# Edits to a Nanobody on a Spiroplasma YlxR Family Protein

The target is a YlxR family protein from Spiroplasma; the sequence shown may be one domain of it. The binder is a nanobody, and both chains are numbered sequentially from their first residue.

Target sequence: MKNYKKIPMRKCVVSHEILPKKELIRIIKNKDGKIFVDHSNKANGKGAYIQPKIALVNEAKKTKALEKALQTKISDEIYQAIISEIENYWD

Starting nanobody: QVQLQESGGGLVQAGGSLRLSCAASGRTFSNFAMGWFRQAPGKEREFVAAIGMGGRKTNYADSVKGRFTISRDNAKNTVYLQMNSLKPEDTAVYYCAAARGPWITDDYDYWGQGTQVTVSS

Here is the predicted structure of the unmutated complex.
């Protein structure tokens, strides 16, 4: 069994589970205020993390979980980008 | 933290069918993409099939397209490989594998111990 302590861990903003970073979708707000899904995990800025589950994305939209985490408005386009990420690369 | 156990291997005649199962325990199975790989004696392990965590996306090696079907039952924490029209060249140890990231990846994190499939002429 591998040593799990080497793996960066993050909290999902909806479920509050602490999971390995690579199991989560990262949404970033860069210094220019641009918000996007960070496929590289290398973009600079403030990040929020969500499990790749459609139900949790829908819950995040209802509760404003991403808005609270990133301290900014989150457009419907960003929520659709997260759903597309799940459908294209996770499901 | 995820344990994978294959079953359903055995001896089968050419042209026959076999269904492999892979049971997962530990962390939530629905959080993983799953794959099947195989390794014949003296050869490198090769990709057979993969399925996304939701079961919607699948991919197959060209050598098995149209003959093999990957599926999953997230309620039972099990992934399956239905193998039809089996050929002697399908003889190998078959491994189940799980990836924590997107299903389109070469980087599988967890592996089963393998199950032998032998196809006789």
């Amino acid at each position: 069994m591998k040593n799990y302590k080497k793996i960066p861990m993050r909290k999902c903003v909806v479920s509050h589970e602490i999971l390995p970073k690579k199991e989560l979708i990262r949404i970033i707000k860069n210094k220019d205020g641009k918000i996007f899904v960070d496929h590289s995990n290398k973009a600079n800025g403030k990040g929020a993390y969500i499990q790749p589950k459609i139900a949790l994305v829908n819950e995040a939209k209802k509760t404003k979980a991403l808005e609270k985490a990133l301290q900014t408005k989150i457009s419907d386009e960003i929520y659709q980008a997260i759903i597309s990420e799940i459908e294209n690369y996770w499901d | 933290q995820v344990q994978l156990q294959e079953s359903g291997g055995g001896l089968v005649q050419a042209g026959g069918s076999l269904r492999l199962s892979c049971a997962a325990s530990g962390r939530t199975f629905s959080n993983f993409a799953m794959g099947w790989f195989r390794q014949a004696p003296g050869k490198e392990r090769e990709f057979v099939a993969a399925i996304g965590m939701g079961g919607r996306k699948t991919n197959y090696a060209d050598s098995v397209k149209g003959r093999f079907t990957i599926s999953r039952d997230n309620a039972k924490n099990t992934v399956y490989l239905q193998m039809n029209s089996l050929k002697p060249e399908d003889t190998a140890v078959y491994y189940c594998a799980a990836a924590r990231g997107p299903w389109i990846t070469d980087d599988y994190d967890y592996w089963g111990q393998g199950t032998q499939v032998t196809v006789s002429s």

Every structure and outcome here is computed: no effect has been tested at the bench, and each is a model's prediction.

## The site

In the starting model, the nanobody's three CDR loops meet two neighboring patches of the target. One is charged: the target's helical K22 and E23, with K53 nearby. The binder's R27 pairs with E23, its D107 and D109 pair with K22, and its S30 and N31 hydrogen-bond to K53. The other patch is the target's C-terminal end, where Y89 closes a helix and W90 and D91 follow in a loop. There the binder's CDR3 residues P102 and W103 lie against Y89 and W90, while CDR2 residues M53, R56 and K57 bond backbone to backbone with W90 or D91.

Each mutant below is compared with the incumbent, the best design so far, which at first is the starting nanobody.

## R100Y

R100 sits in CDR3, in contact with the target's K22 and E23. Its positive charge is close to that of K22. The swap puts a neutral aromatic ring there.

The mutant is predicted to bind more weakly, and the incumbent stays. The model does not place Y100 reliably, so there are no new contacts to read. A likely reason is that tyrosine cannot offer E23 a positive charge.

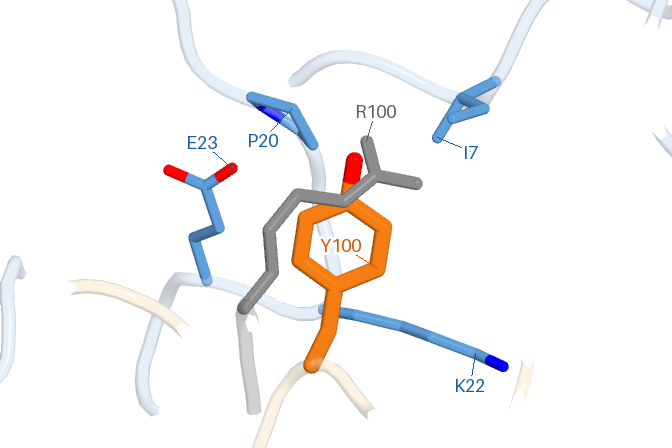
R100Y, with the old side chain in gray, the new one in orange and the target's I7, P20, K22 and E23 in blue. Throughout, dashed lines are the polar contacts of just the one model drawn; the description keeps to bonds found in a majority of the models.

## R56K

R56, in CDR2, touches the target's D91 and bonds to it backbone to backbone. Lysine keeps the positive charge on a different side chain.

Predicted binding is essentially unchanged, so the incumbent stays. K56 repeats both contacts with D91, and the binder's I104 gains contact with the target's Y89. The like-for-like charge probably explains the flat result.

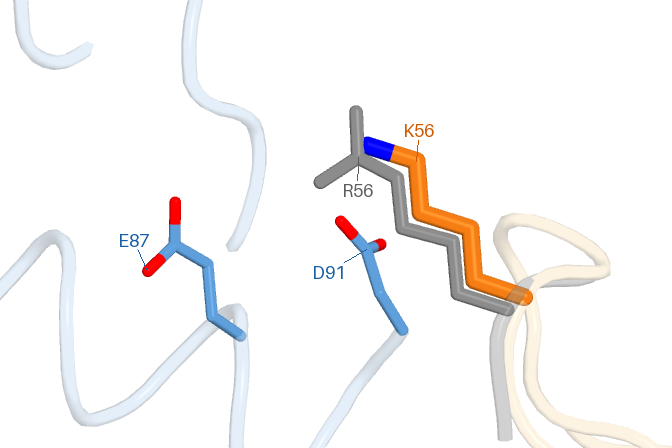
R56K, with the old side chain in gray, the new one in orange and the target's E87 and D91 in blue.

## G54S + P102Y + I104R

Three swaps arrive together. G54 in CDR2 only grazes the target's W90 and D91, P102 in CDR3 rests on Y89 and W90, and I104 in CDR3 has no lasting contact with the target.

This mutant is predicted to bind more weakly and is dropped. None of the three new side chains is positioned with confidence, so the contacts do not explain the loss, and it cannot be assigned to any one swap.

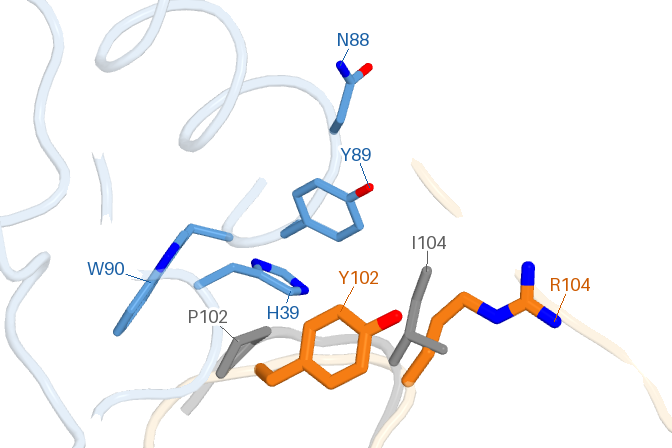
P102Y and I104R, with the old side chains in gray, the new ones in orange and the target's H39, N88, Y89 and W90 in blue.

## G54E

Here G54 changes alone, from a residue with no side chain, just grazing the target's W90 and D91, to one with a negative charge.

The mutant is predicted to bind more weakly, and the incumbent stays. E54 has no dependable position in the model. Repulsion between its charge and that of the target's D91 is a plausible cause.

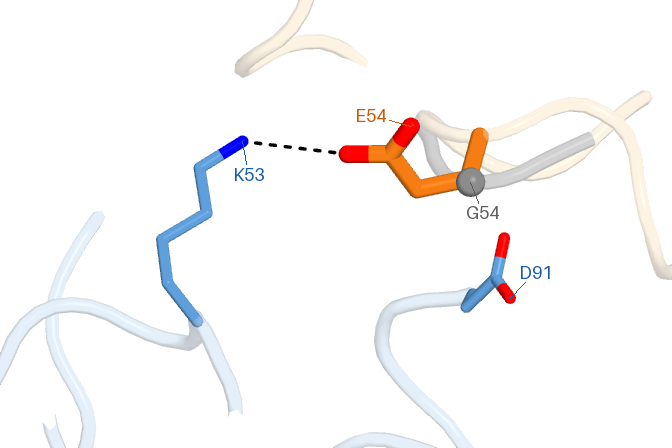
G54E, with the old residue in gray, the new side chain in orange and the target's K53 and D91 in blue.

## G54R + P102R + W103L

Another triple. G54 grazes the target's W90 and D91; P102 touches Y89 and W90; W103 touches the same two residues and bonds backbone to backbone with Y89. The swaps bring two positive charges and replace a large aromatic side chain with a smaller greasy one.

This mutant is predicted to bind more tightly, and all three swaps carry forward. The whole nanobody shifts on the target. R54 reaches D91 through both its backbone and its side chain. R102 forms a salt bridge with the target's E85, hydrogen-bonds to H39 and still touches Y89 and W90. L103 keeps the backbone bond and the contact with Y89. The backbones of M53, G55 and R56 now also bond to D91, while R27 loses E23 and S30 loses K53. Opposite charges meeting at D91 and E85 likely help, but the three swaps cannot be credited separately.

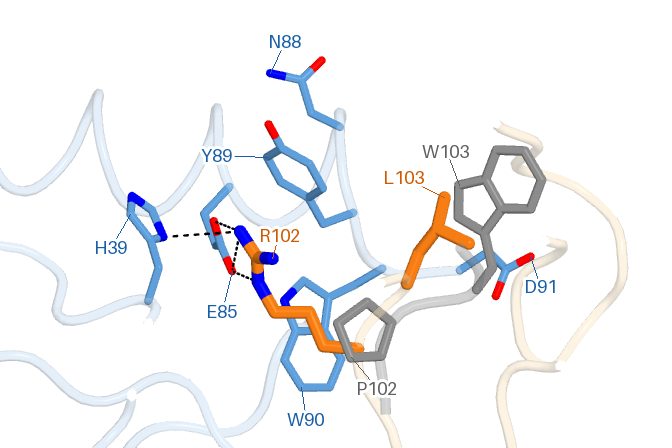
P102R and W103L, with the old side chains in gray, the new ones in orange and the target's H39, E85, N88, Y89, W90 and D91 in blue.

## D109E

D109, in CDR3, forms a salt bridge with the target's K22. Glutamate has the same charge on a side chain one carbon longer.

The mutant is predicted to bind far more weakly, and the incumbent stays. E109 cannot be placed with confidence. Since the charge is the same, the extra length is the likelier problem.

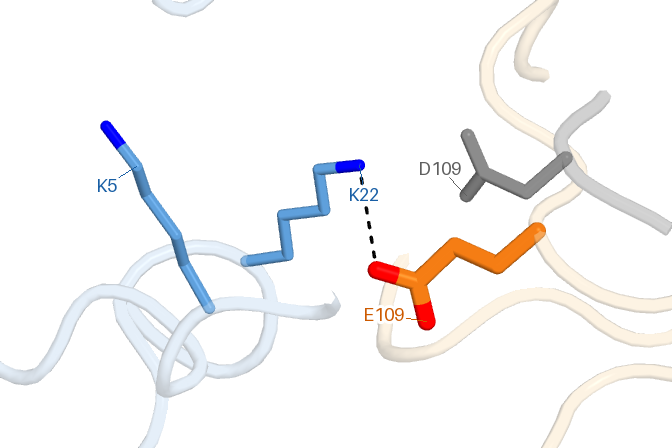
D109E, with the old side chain in gray, the new one in orange and the target's K5 and K22 in blue.

## G101I

G101 lies in CDR3 between two contact residues and only brushes the target's K22 and W90. Isoleucine adds a bulky, greasy side chain.

Predicted binding is far weaker, and the swap is discarded. The model gives I101 no trustworthy position. The added bulk may not fit at this tight spot.

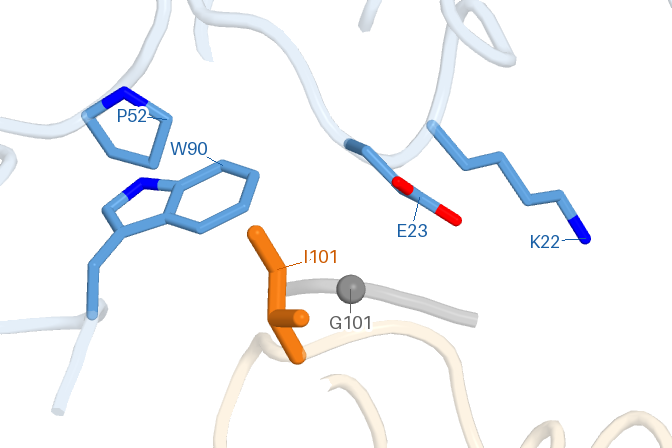
G101I, with the old residue in gray, the new side chain in orange and the target's K22, E23, P52 and W90 in blue.

## N31K

N31, in CDR1, bonded to the target's K53 at the start, but in the shifted incumbent it only skims E23. Lysine adds a positive charge.

The mutant is predicted to bind more tightly, and K31 carries forward. The listed contact is no closer than before: K31 also just skims E23. Longer-range attraction between the opposite charges could account for the gain, though the contacts do not show it.

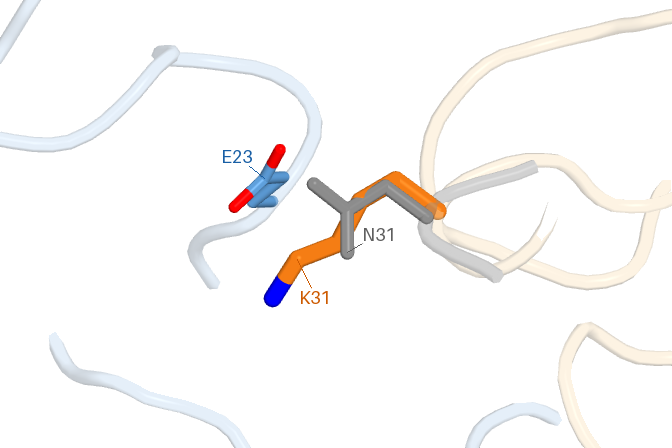
N31K, with the old side chain in gray, the new one in orange and the target's E23 in blue.

## R102L

R102 now pairs with the target's E85, hydrogen-bonds to H39 and touches Y89 and W90. Leucine is greasy and uncharged.

This mutant is predicted to bind far more weakly, and R102 stays. L102 has no reliable placement. Leucine cannot form the salt bridge or the hydrogen bond, which probably matters here.

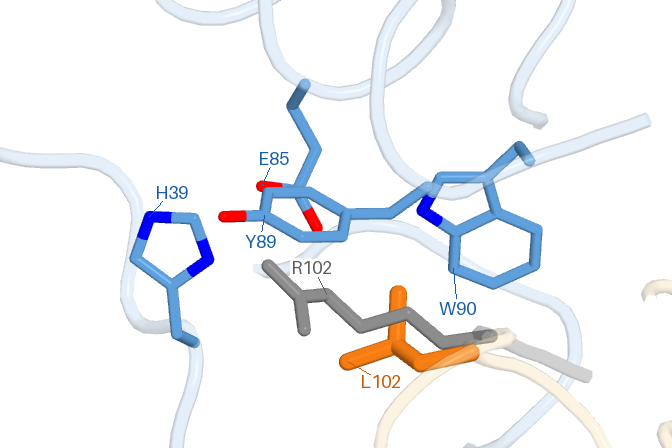
R102L, with the old side chain in gray, the new one in orange and the target's H39, E85, Y89 and W90 in blue.

## G55K

G55, in CDR2, bonds to the target's D91 through its backbone. Lysine adds a long, positively charged side chain.

The mutant is predicted to bind far more weakly, and the incumbent stays. K55 keeps the backbone bond, but the binder's K57 loses its own backbone bond to D91, and R102 loses touch with H39. These losses look modest beside so large a drop, and the contacts do not fully explain it.

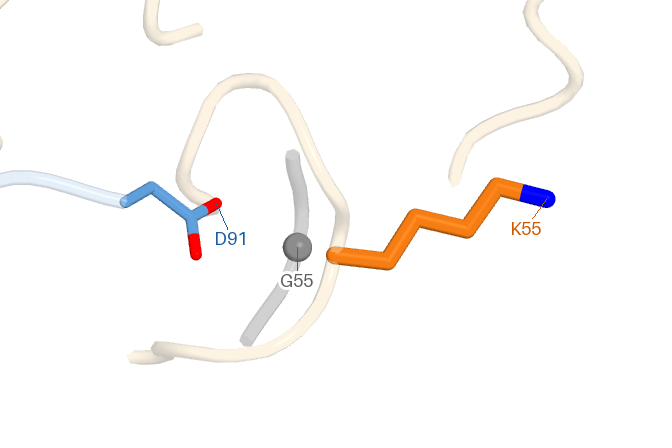
G55K, with the old residue in gray, the new side chain in orange and the target's D91 in blue.

## R102S

The same arginine, with its links to the target's E85, H39, Y89 and W90, is swapped for a small polar residue.

Predicted binding is again far weaker, and R102 remains. S102 touches only W90. K57 gains side-chain bonds to the backbones of I86 and W90, and I104 meets Y89, yet these do not compensate. As with leucine, the missing charge is the likely cause.

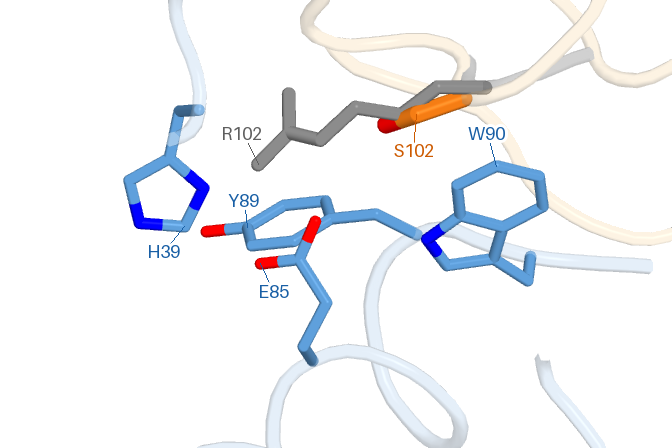
R102S, with the old side chain in gray, the new one in orange and the target's H39, E85, Y89 and W90 in blue.

## K31Y

K31, in CDR1, skims the target's E23. Tyrosine replaces its charge with a neutral ring.

The mutant is predicted to bind far more weakly, and K31 stays. Y31 is not confidently placed. Losing the attraction to E23 may contribute, but so slight a contact does not explain the size of the drop.

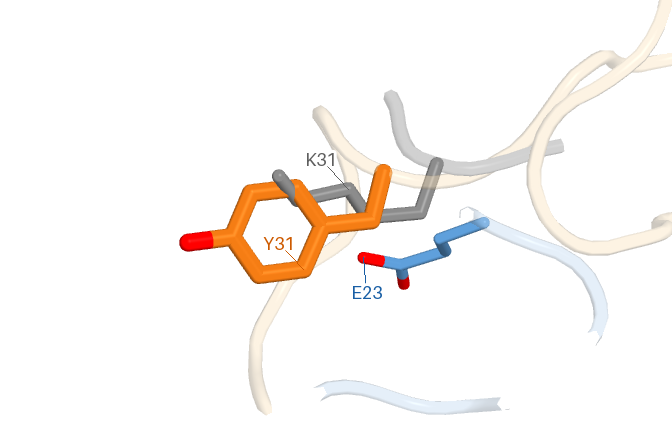
K31Y, with the old side chain in gray, the new one in orange and the target's E23 in blue.

## G52S

G52, in CDR2, barely meets the target's D91. Serine adds a small hydroxyl group.

This mutant is predicted to bind more tightly, and S52 carries forward. S52 hydrogen-bonds to D91, while K57 loses its backbone bond and its contact with that residue. The new polar contact probably outweighs the loss.

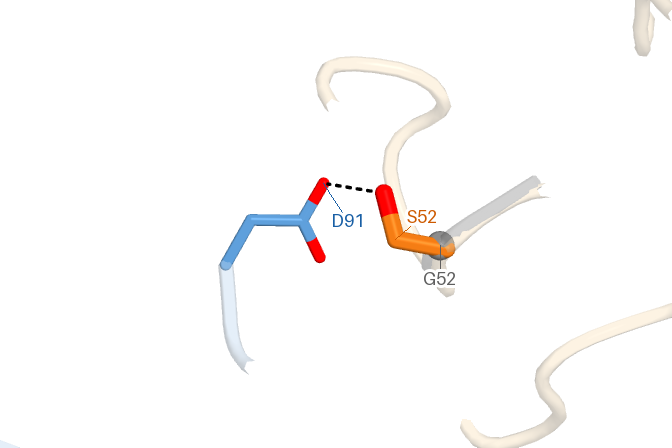
G52S, with the old residue in gray, the new side chain in orange and the target's D91 in blue.

## R56S

R56 touches the target's D91 and bonds to it through its backbone. Serine is smaller and uncharged, but still polar.

The mutant is predicted to bind more tightly, and S56 joins the incumbent. It keeps both existing contacts and adds a side-chain hydrogen bond to D91, the likely source of the gain.

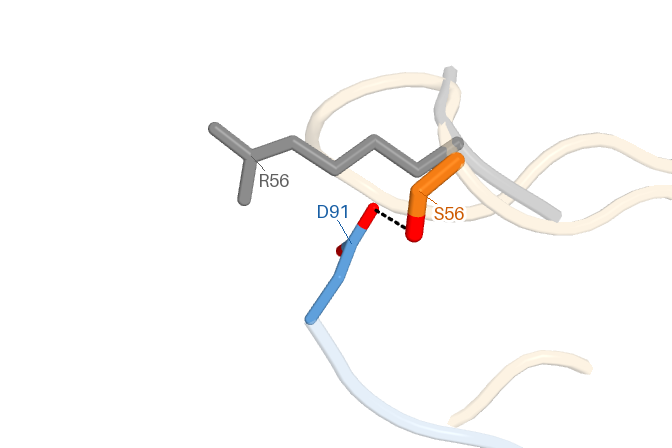
R56S, with the old side chain in gray, the new one in orange and the target's D91 in blue.

## L103D

L103, in CDR3, rests on the target's Y89 and shares a backbone bond with it. Aspartate is of similar size but negatively charged.

Predicted binding is far weaker, and L103 stays. D103 has no confident position. A charged group is probably a poor substitute for a greasy one against Y89.

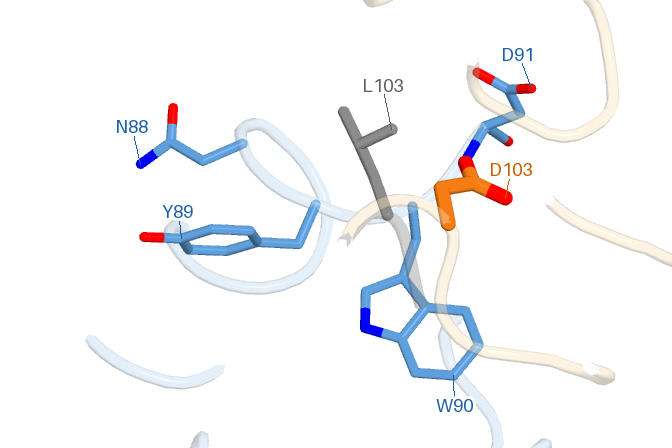
L103D, with the old side chain in gray, the new one in orange and the target's N88, Y89, W90 and D91 in blue.

## R100W

R100 now forms a salt bridge with the target's E23 and touches P20 and K22. Tryptophan is large, aromatic and neutral.

The mutant is predicted to bind far more weakly, and the incumbent stays. W100 touches the target's I7 and K22 but gives up E23, and the binder's R102 loses contact with E85. The lost charge pairing is the likeliest reason, in line with R100Y.

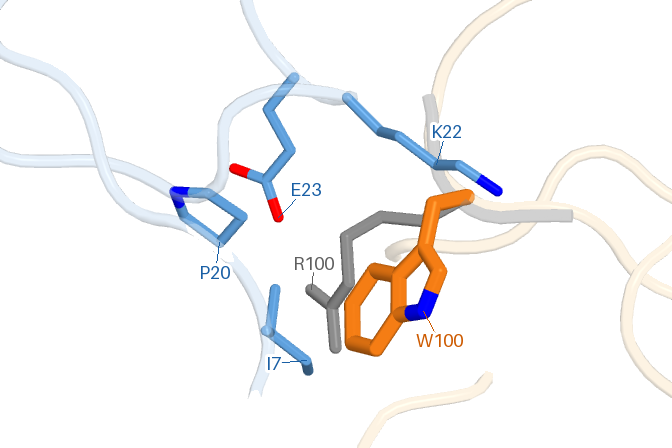
R100W, with the old side chain in gray, the new one in orange and the target's I7, P20, K22 and E23 in blue.

## The best design

The overall best is the R56S mutant, which carries N31K + G52S + G54R + R56S + P102R + W103L. It is predicted to bind far more tightly than the starting nanobody, and its modelled interface is confident.

Final nanobody: QVQLQESGGGLVQAGGSLRLSCAASGRTFSKFAMGWFRQAPGKEREFVAAISMRGSKTNYADSVKGRFTISRDNAKNTVYLQMNSLKPEDTAVYYCAAARGRLITDDYDYWGQGTQVTVSS

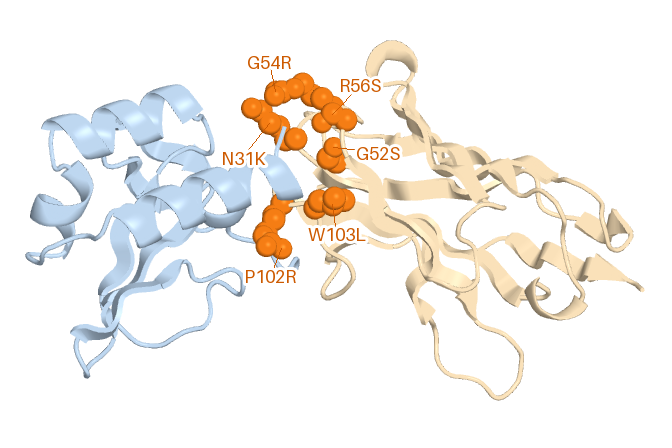
The whole final complex, with the target in pale blue, the binder in pale orange and the side chains that differ from the start as orange spheres.

## What this target wants from a binder

The predictions favor a CDR2 that gathers around the target's D91. Small polar side chains suit positions 52 and 56, where serine adds hydrogen bonds. Lysine at 56 merely matched arginine in the starting design. At 54, arginine arrived in a winning group, so its own share is unknown; glutamate alone did worse. Position 55 is best left as glycine.

In CDR3, the predictions favor positive charge at 100, facing E23, and at 102, facing E85 and H39. Neutral replacements lost at both positions, though P102Y was tested only in a group, and the proline-to-arginine step was never isolated. Position 103 favors a greasy residue against Y89 over an acid; whether leucine beats tryptophan there is unresolved. Aspartate at 109 suits K22, and its longer cousin glutamate does not. Glycine at 101 is preferred to bulky isoleucine.

In CDR1, lysine at 31 is favored over asparagine and tyrosine, for reasons the contacts only partly show.

In short, the predictions favor matching the target's acids with well-placed positive charges or small polar groups, and avoiding acids near D91, bulk at the CDR3 glycine and neutral side chains where arginine pairs with a glutamate.